# Shaping a nanobody against a pneumococcal carrier protein

The target is the D-alanyl carrier protein of Streptococcus pneumoniae, a small, acidic protein. The site is a mostly helical patch, formed by its C-terminal helix, the start of its N-terminal helix and nearby loops.

Target sequence: MDIKSEVIEIIDELFMEDVSDMMDEDLFDAGVLDSMGTVELIVEIENRFDIRVPVTEFGRDDWNTANKIIAGIVELQNA

Starting nanobody: QVQLQESGGGLVQAGGSLRLSCAASGNIGVILKSGWYRQAPGKEREFVAGIRFLGGIDYADSVKGRFTISRDNAKNTVYLQMNSLKPEDTAVYYCAVGRLRIGDTIELLEYWGQGTQVTVSS

Predicted starting complex, target first:
């Protein structure tokens, strides 16, 4: 399963939201994601992709859309 | 499409400084990396400095300690501060960005500016 499909699936599993039509929408403004949900999402991303996310170095605006989350995963997998 | 506009090049004496800017416009999307390359006459284009999506920064050895890359995401602009310039820094400097196209596959699309001339006289 590709990174895009896995991210969509993780968000659906954690938050019961299908973001496939809103990949560039701000997930906080949409009510999909909040501060606690971000922690859960990061843990699941770390486990699913076998990476370490530097959580203390990100502001909300760095992770606020599904496509930005994908970009972060792509970079961390190539680190 | 992404359009890149460089500015800030020119003629400067050795030991001087210049600040290059690269403003991105158009359908910018998600930029995975951006940076600067340069090409001197008769030479191959070479990497100078880059900044990644998560903020990681890389420099060519020849410019470390003298050049500083930075960005302003609100302005879609990347900068190169060039200090302690030497005649061997003379080149056309190109801005480059890698934009992610996220569809059925994830592709990295490369875009290049037209270049700005930097000339360092002794």
């Amino acid at each position: 399963m590709d990174i895009k499909s896995e991210v969509i699936e993780i968000i659906d599993e954690l938050f019961m939201e299908d973001v496939s039509d809103m990949m560039d929408e701000d997930l906080f403004d949409a009510g999909v994601l909040d501060s606690m949900g971000t922690v859960e999402l990061i843990v699941e991303i770390e486990n699913r992709f076998d990476i370490r996310v530097p959580v203390t170095e990100f502001g909300r605006d760095d992770w606020n859309t599904a496509n930005k989350i994908i970009a972060g995963i792509v970079e961390l997998q190539n680190a | 499409q992404v359009q890149l506009q460089e500015s800030g090049g020119g003629l400067v004496q050795a030991g001087g400084s210049l600040r290059l800017s690269c403003a991105a416009s158009g359908n910018i999307g998600v930029i995975l990396k951006s940076g600067w390359y340069r090409q001197a006459p008769g030479k191959e284009r070479e990497f100078v400095a880059g900044i990644r999506f998560l903020g990681g920064i890389d420099y060519a050895d020849s410019v470390k300690g003298r050049f500083t890359i930075s960005r302003d995401n609100a302005k879609n602009t990347v900068y190169l501060q060039m200090n302690s310039l030497k005649p061997e820094d003379t080149a056309v400097y190109y801005c480059a960005v890698g934009r992610l196209r996220i569809g059925d596959t994830i592709e990295l699309l490369e875009y290049w500016g037209q270049g700005t001339q930097v000339t360092v006289s002794s």

Every structure here is modelled, and every effect on binding is a computational judgement of that model, with nothing measured. Numbering runs sequentially along each chain, without an antibody scheme. Swaps are always in the nanobody, whose binding loops are CDR1, CDR2 and CDR3. Each round builds on the best design so far and is compared with it.

## Round 1: Arg52Tyr and Leu100Met

What happens with Arg52Tyr in CDR2 and Leu100Met in CDR3?

Prediction: Computed binding goes down sharply. Arg52 forms a salt bridge with the target's Glu75, and Leu100 rests on its Ala71. Tyrosine cannot supply that positive charge, and methionine is floppier than leucine. Either may matter, but the variant has no reliable placement to inspect.

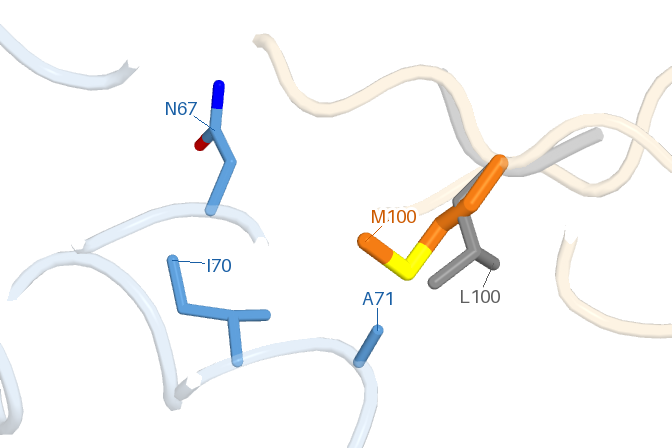
Leu100Met near the target's Asn67, Ile70 and Ala71, with the old side chain gray, the new one orange and target residues blue. Each close-up shows one of several predicted models, with close polar atoms joined by dashes; the discussion ignores those that don't recur across predictions.

## Round 2: Phe53Gln and Leu100Tyr

How does Phe53Gln in CDR2 fare alongside Leu100Tyr?

Prediction: Computed binding goes far down, and the docking becomes uncertain. Phe53 lies across the target's Lys68, Ala71 and Gly72, with a backbone hydrogen bond to Glu75. Small helix residues leave room for a flat ring, which glutamine probably replaces poorly. Tyrosine also adds bulk at position 100.

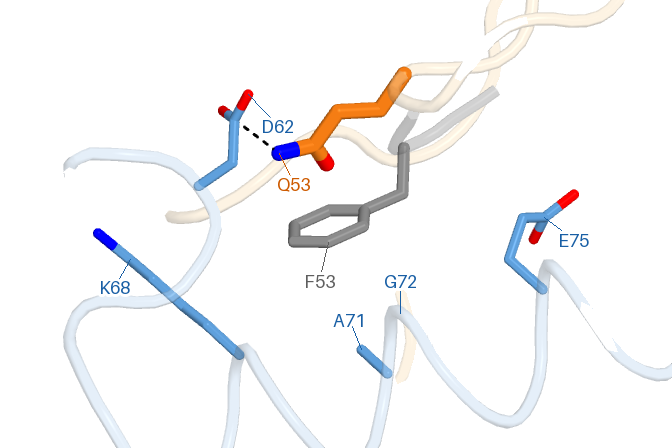
Phe53Gln beside the target's Lys68, Ala71 and Gly72.

## Round 3: Arg52Asn and Phe53His

What if CDR2 takes both Arg52Asn and Phe53His?

Prediction: Computed binding goes down steeply, leaving no dependable arrangement. Asparagine is short and neutral, so it cannot keep the salt bridge to the target's Glu75. Histidine retains a ring, but a smaller, more polar one that may cover the helix less well.

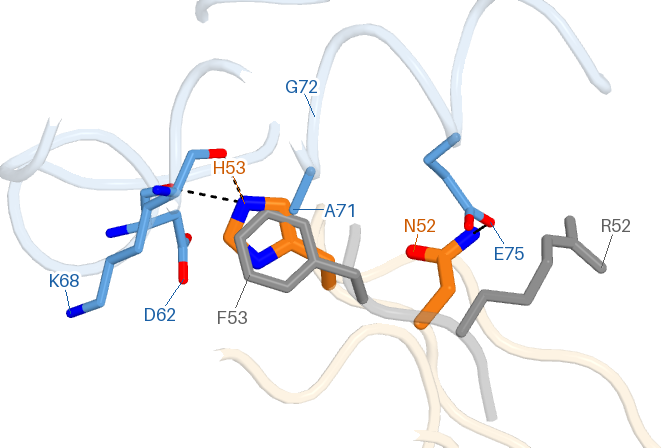
Phe53His and Arg52Asn with the target's Lys68, Ala71 and Glu75.

## Round 4: Val30Arg, Ile102Leu and Gly103Ala

Where do Val30Arg in CDR1 and Ile102Leu and Gly103Ala in CDR3 lead?

Prediction: Computed binding goes down a long way. Val30 grazes the target's Asn67 and Ala71, Ile102 sits against Lys4, Asn67 and Ile70, and Gly103 brushes Lys4. A long, charged arginine, shifted branching or a stiffer backbone could each disturb that fit. The variant's position is too uncertain to say which.

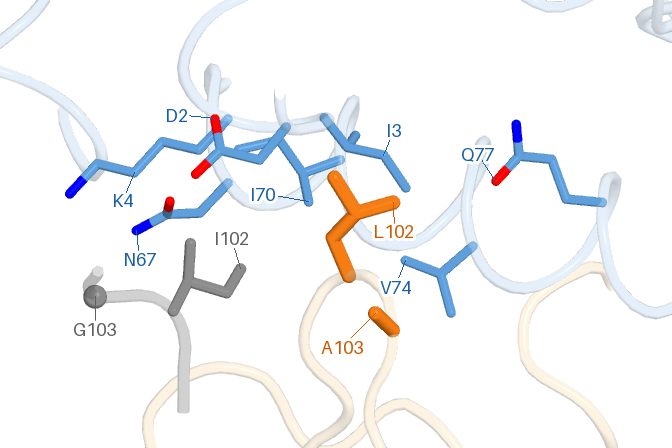
Ile102Leu and Gly103Ala, overlaid on the earlier pose, near the target's Lys4, Asn67 and Ile70.

## Round 5: Leu54Asp, Gly56Ala and Ile106Phe

What comes of Leu54Asp and Gly56Ala in CDR2 with Ile106Phe in CDR3?

Prediction: Computed binding goes down heavily, and no convincing complex forms. Leu54 nestles against the target's Gly72, Glu75 and Leu76, so aspartate would put a negative charge beside another. Gly56 only skims Glu75. Phenylalanine may also crowd the spot where Ile106 meets the target's Ile3 and Val74.

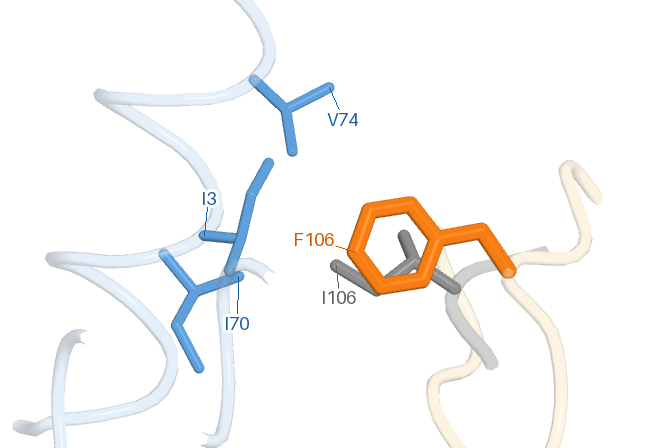
Ile106Phe, overlaid on the earlier pose, with the target's Ile3, Ile70 and Val74.

## Round 6: Val30Ile and Lys33Arg

What do Val30Ile and Lys33Arg, both in CDR1, do?

Prediction: Computed binding goes up, and both swaps are carried forward. Where valine only grazes the target, Ile30 settles against its Asn67 and Lys68. One extra carbon plausibly closes a gap while preserving the branched shape. Position 33 makes no lasting contact before or after, though its share of the gain cannot be separated.

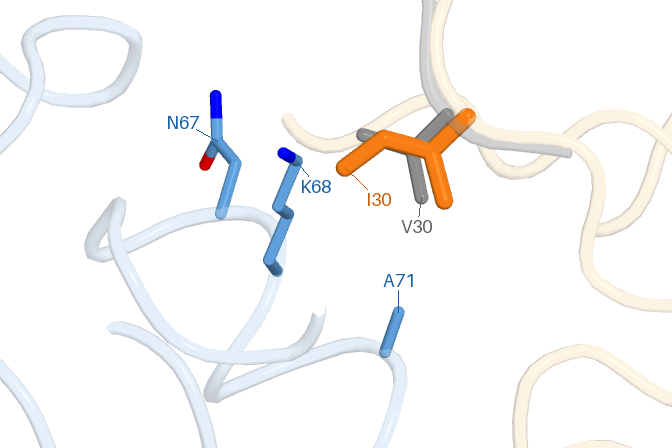
Val30Ile beside the target's Asn67, Lys68 and Ala71.

## Round 7: Arg99Asp, Ile106Leu and Leu108Glu

How does CDR3 respond to Arg99Asp, Ile106Leu and Leu108Glu?

Prediction: Computed binding goes up, and all three swaps stay. Leu106 keeps the target's Ile3 but trades Val74 for Ile70, so its shape may suit this hydrophobic patch between helices. Positions 99 and 108 stay clear of the target, and contacts do not reveal what their new negative charges contribute.

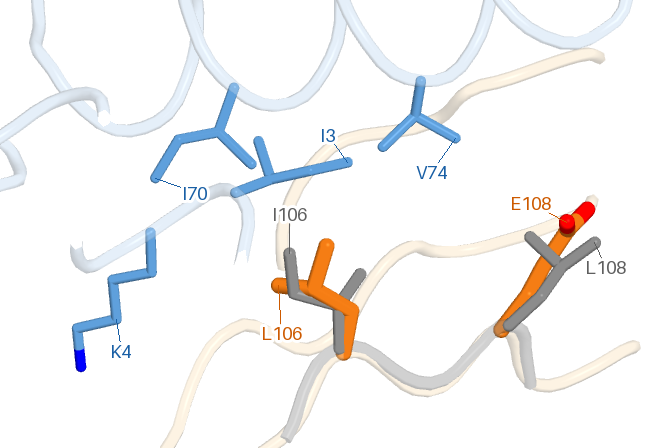
Ile106Leu and Leu108Glu with the target's Ile3, Ile70 and Val74.

## Round 8: Ile30Leu, Ile102Met and Leu106Val

What follows from Ile30Leu, Ile102Met and Leu106Val?

Prediction: Computed binding goes down sharply, and the nanobody shifts. Ile30 by now also reaches the target's Ala71, which Leu30 loses. Met102 gives up the target's Lys4, and the shorter Val106 gives up its Ile3. All three remain hydrophobic, which suggests that shape and reach matter too.

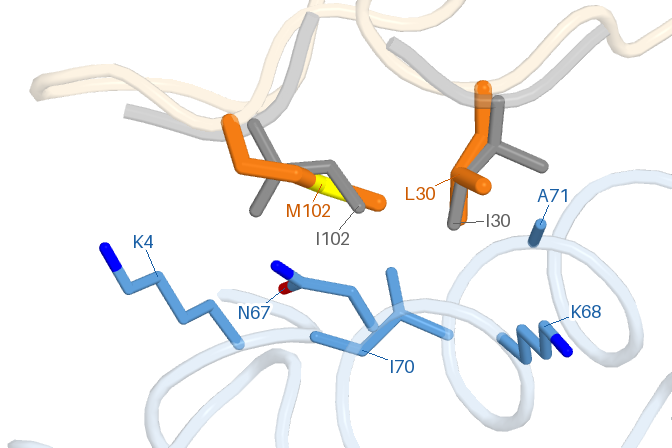
Ile102Met and Ile30Leu near the target's Lys4, Asn67 and Ala71.

## Round 9: Gly56Ser and Glu110Asp

And Gly56Ser in CDR2 with Glu110Asp in CDR3?

Prediction: Computed binding goes far down, with no trustworthy docking. Neither original residue holds a steady contact in the best design so far, so the interface does not explain this. An effect on loop shape is possible.

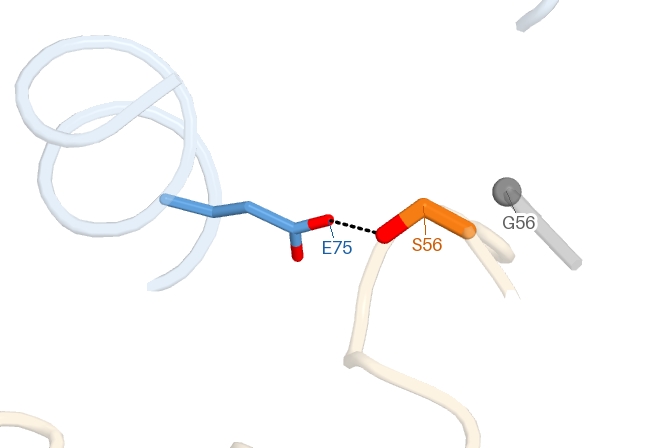
Gly56Ser near the target's Glu75.

## Round 10: Leu54Asp, Gly103Glu and Asp104Pro

What happens when Leu54Asp joins Gly103Glu and Asp104Pro in CDR3?

Prediction: Computed binding goes down steeply, and the placement is unresolved. Leu54 now also touches the target's Phe58, in a partly hydrophobic setting that seems ill suited to aspartate. Gly103 has a backbone hydrogen bond to the target's Lys4, and Asp104 skims its Asp2. Glutamate followed by proline could constrain that stretch of loop.

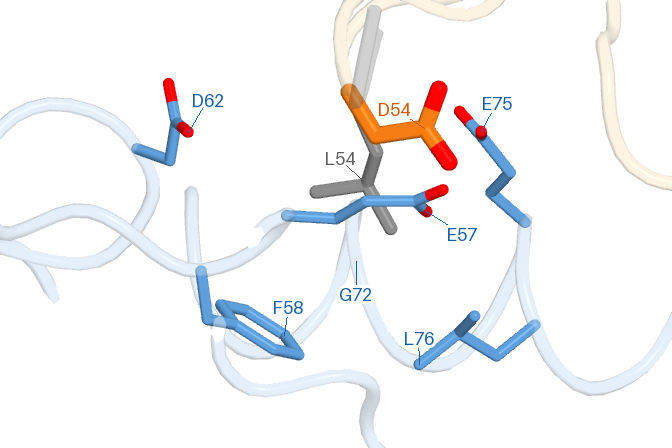
Leu54Asp, overlaid on the earlier pose, among the target's Phe58, Glu75 and Leu76.

## Round 11: Arg52Ile and Phe53Trp

How do Arg52Ile and Phe53Trp fare together?

Prediction: Computed binding goes down by a wide margin, without a credible pose. Isoleucine removes the charge that pairs with the target's Glu75. Tryptophan is aromatic, but may be too large for Phe53's place over the target's Ala71 and Gly72.

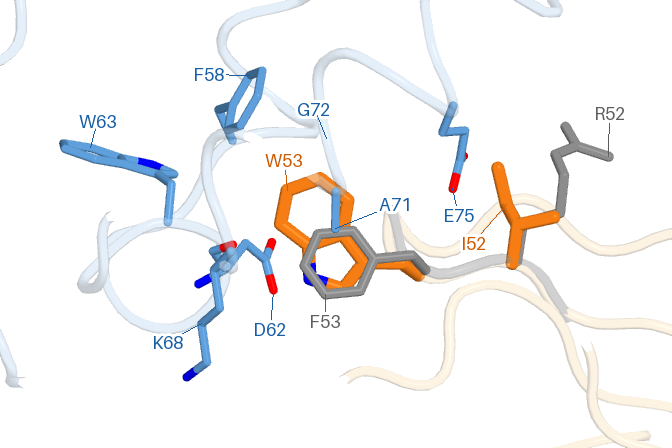
Phe53Trp and Arg52Ile, overlaid on the earlier pose, with the target's Ala71, Gly72 and Glu75.

## Round 12: Leu32Asn and Phe53Lys

What about Leu32Asn in CDR1 with Phe53Lys?

Prediction: Computed binding goes down heavily, and the model cannot place the nanobody with confidence. Leu32 and Phe53 both cover the target's Ala71. Polar replacements probably cover its methyl group poorly, and lysine would bring a like charge near the target's Lys68.

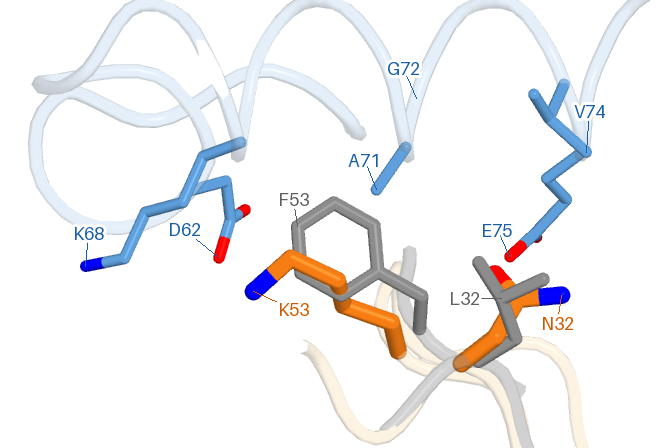
Phe53Lys and Leu32Asn, overlaid on the earlier pose, near the target's Lys68 and Ala71.

## Round 13: Leu32Val, Leu54Tyr and Leu100Pro

Where do Leu32Val, Leu54Tyr and Leu100Pro take the design?

Prediction: Computed binding goes far down, and no reliable complex emerges. Leu32 and Leu100 both meet the target's Ala71. Valine has less reach, and proline could bend CDR3. Tyrosine may also be too long for Leu54's niche by the target's Gly72 and Leu76.

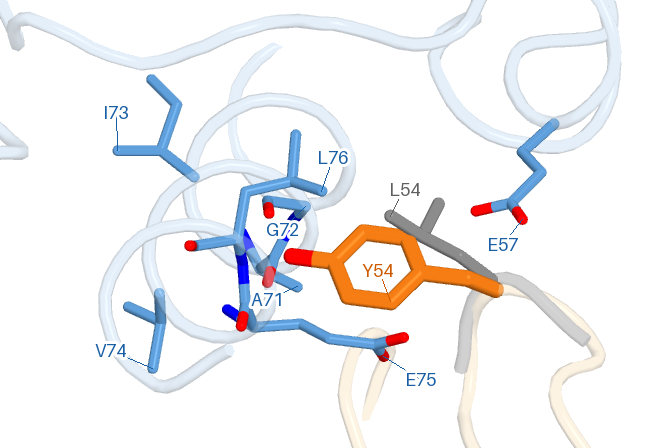
Leu54Tyr, overlaid on the earlier pose, beside the target's Gly72, Glu75 and Leu76.

## Round 14: Leu54Phe and Gly103Glu

What is the effect of Leu54Phe with Gly103Glu?

Prediction: Computed binding goes down. Phe54 keeps leucine's packing partners and adds the target's Trp63, while Glu103 retains the backbone bond to its Lys4. However, the neighbouring Phe53 loses its backbone hydrogen bond to the target's Glu75 and leans on it instead. The larger ring may nudge CDR2, trading a hydrogen bond for extra packing.

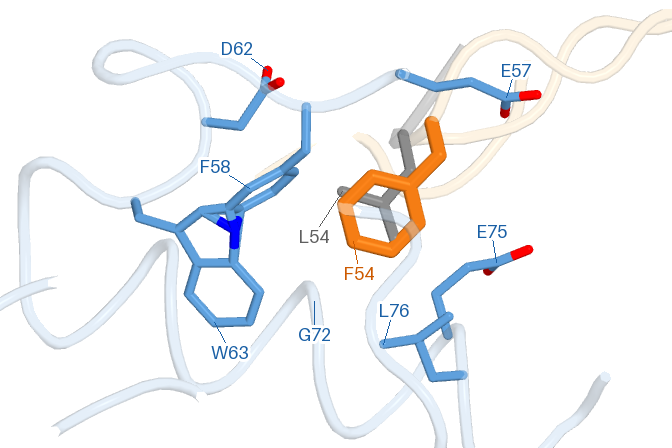
Leu54Phe among the target's Phe58, Trp63, Glu75 and Leu76.

## Round 15: Gly56Ser, Gly98Thr and Arg101Glu

What results from Gly56Ser with Gly98Thr and Arg101Glu in CDR3?

Prediction: Computed binding goes up, and all three swaps are kept. Ser56 now just brushes the target's Glu75, while positions 98 and 101 make no steady contact before or after. That hardly explains the gain, though replacing glycines may steady the loops. Gly56Ser also appears in round 9, so its companions evidently matter, and suspicion there shifts toward Glu110Asp.

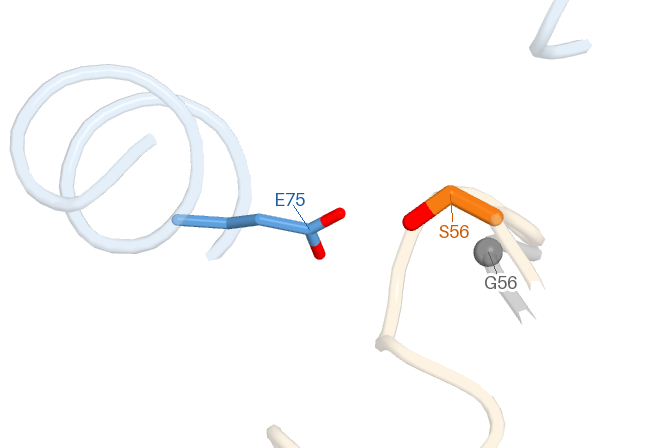
Gly56Ser beside the target's Glu75.

## Round 16: Leu32Phe and Leu54Tyr

How does the design respond to Leu32Phe and Leu54Tyr?

Prediction: Computed binding goes down sharply, and the docking is uncertain. Leu32 sits on the target's Ala71, and Leu54 now meets its Trp63, Gly72, Glu75 and Leu76. Rigid rings may fit these spots less well than leucine, though neither swap is tested alone.

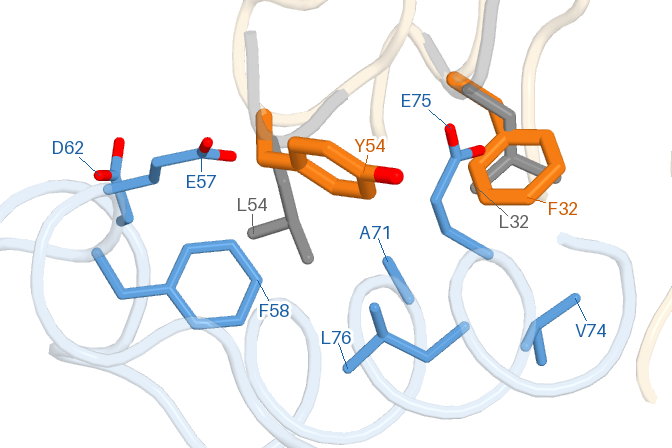
Leu54Tyr and Leu32Phe with the target's Ala71, Glu75 and Leu76.

## Round 17: Leu32Tyr and Gly103Ser

What do Leu32Tyr and Gly103Ser bring?

Prediction: Computed binding goes down. Tyr32 leaves the target's Ala71 for Val74 and Glu75, hydrogen bonding to the latter's backbone. Ser103 keeps the bond to the target's Lys4. Meanwhile Ile30 loses the target's Ala71 and Leu54 its Trp63, so the new hydrogen bond apparently fails to repay the lost packing.

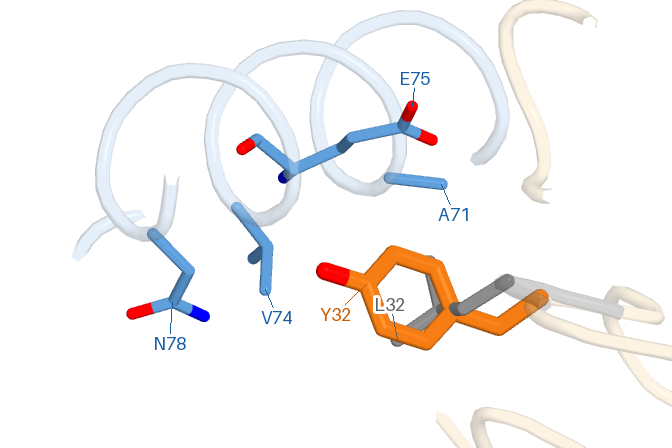
Leu32Tyr near the target's Ala71, Val74 and Glu75.

## Round 18: Ile30Asn and Leu32Val

What if CDR1 carries Ile30Asn and Leu32Val?

Prediction: Computed binding goes down a long way. Asn30 keeps the target's Ala71 but loses Asn67 and Lys68. Val32 moves from the target's Ala71 to Glu75, and Leu54 comes off its Gly72. A polar residue and a shorter one seem to loosen the fit along the helix.

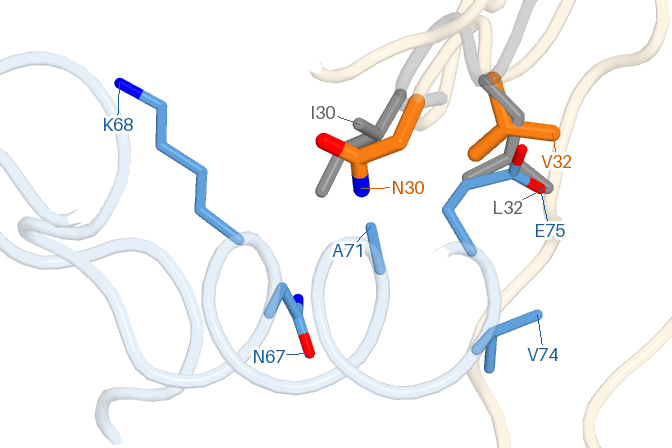
Ile30Asn and Leu32Val with the target's Asn67, Lys68, Ala71 and Glu75.

## Round 19: Ile30Thr, Phe53Leu and Leu100Tyr

How do Ile30Thr, Phe53Leu and Leu100Tyr fare?

Prediction: Computed binding goes down steeply, leaving no dependable pose. All three original residues meet the target's Ala71. Threonine is smaller and more polar, leucine lacks a flat ring, and tyrosine is bulkier, so together they probably spoil that close fit.

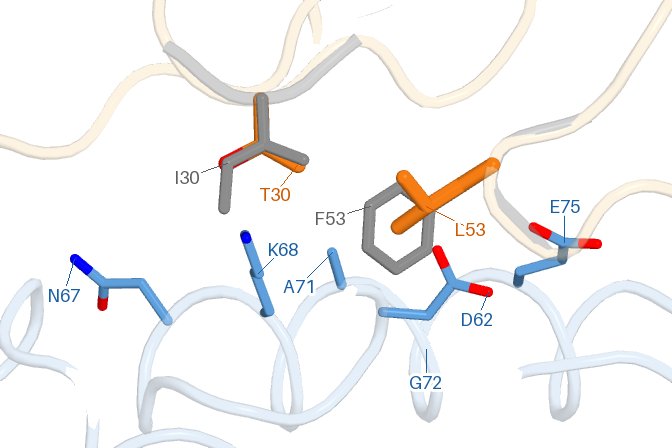
Phe53Leu and Ile30Thr, overlaid on the earlier pose, near the target's Asn67, Lys68 and Ala71.

## What this target wants from a binder

The overall best comes from round 15. It carries Val30Ile, Lys33Arg, Gly56Ser, Gly98Thr, Arg99Asp, Arg101Glu, Ile106Leu and Leu108Glu. Its computed binding is far above that of the starting design, though the modelled interface is only moderately confident.

Final nanobody: QVQLQESGGGLVQAGGSLRLSCAASGNIGIILRSGWYRQAPGKEREFVAGIRFLGSIDYADSVKGRFTISRDNAKNTVYLQMNSLKPEDTAVYYCAVTDLEIGDTLEELEYWGQGTQVTVSS

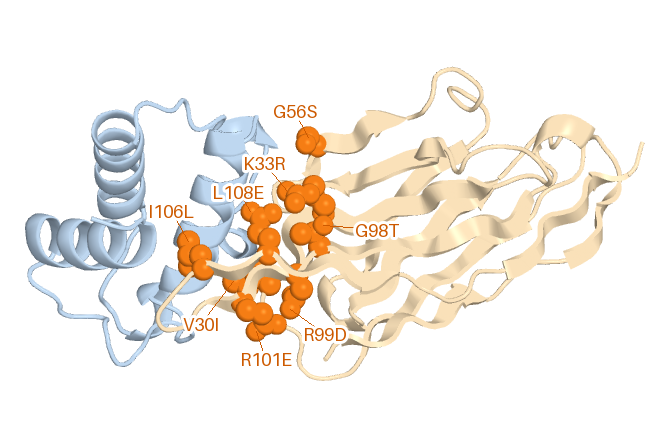
The final complex, with the target pale blue, the nanobody pale orange and side chains that differ from the start as orange spheres.

The predictions favor a close hydrophobic fit around the target's Ala71, supplied by Ile30, Leu32, Phe53 and Leu100. At the target's Glu75, they favor a positively charged Arg52 and backbone hydrogen bonds from Phe53 and Leu54, with that leucine tucked toward the target's Trp63 and Leu76. In CDR3, they favor branched hydrophobic Ile102 and Leu106 on the target's Ile70, with Leu106 reaching its Ile3 and Gly103 bonding to its Lys4.

Because swaps always come in groups, these preferences are inferences. The predictions argue against removing the charge at position 52, replacing the phenyl ring at 53, putting acids or rings at 54, or making the side chains around the target's Ala71 shorter, bulkier or more polar.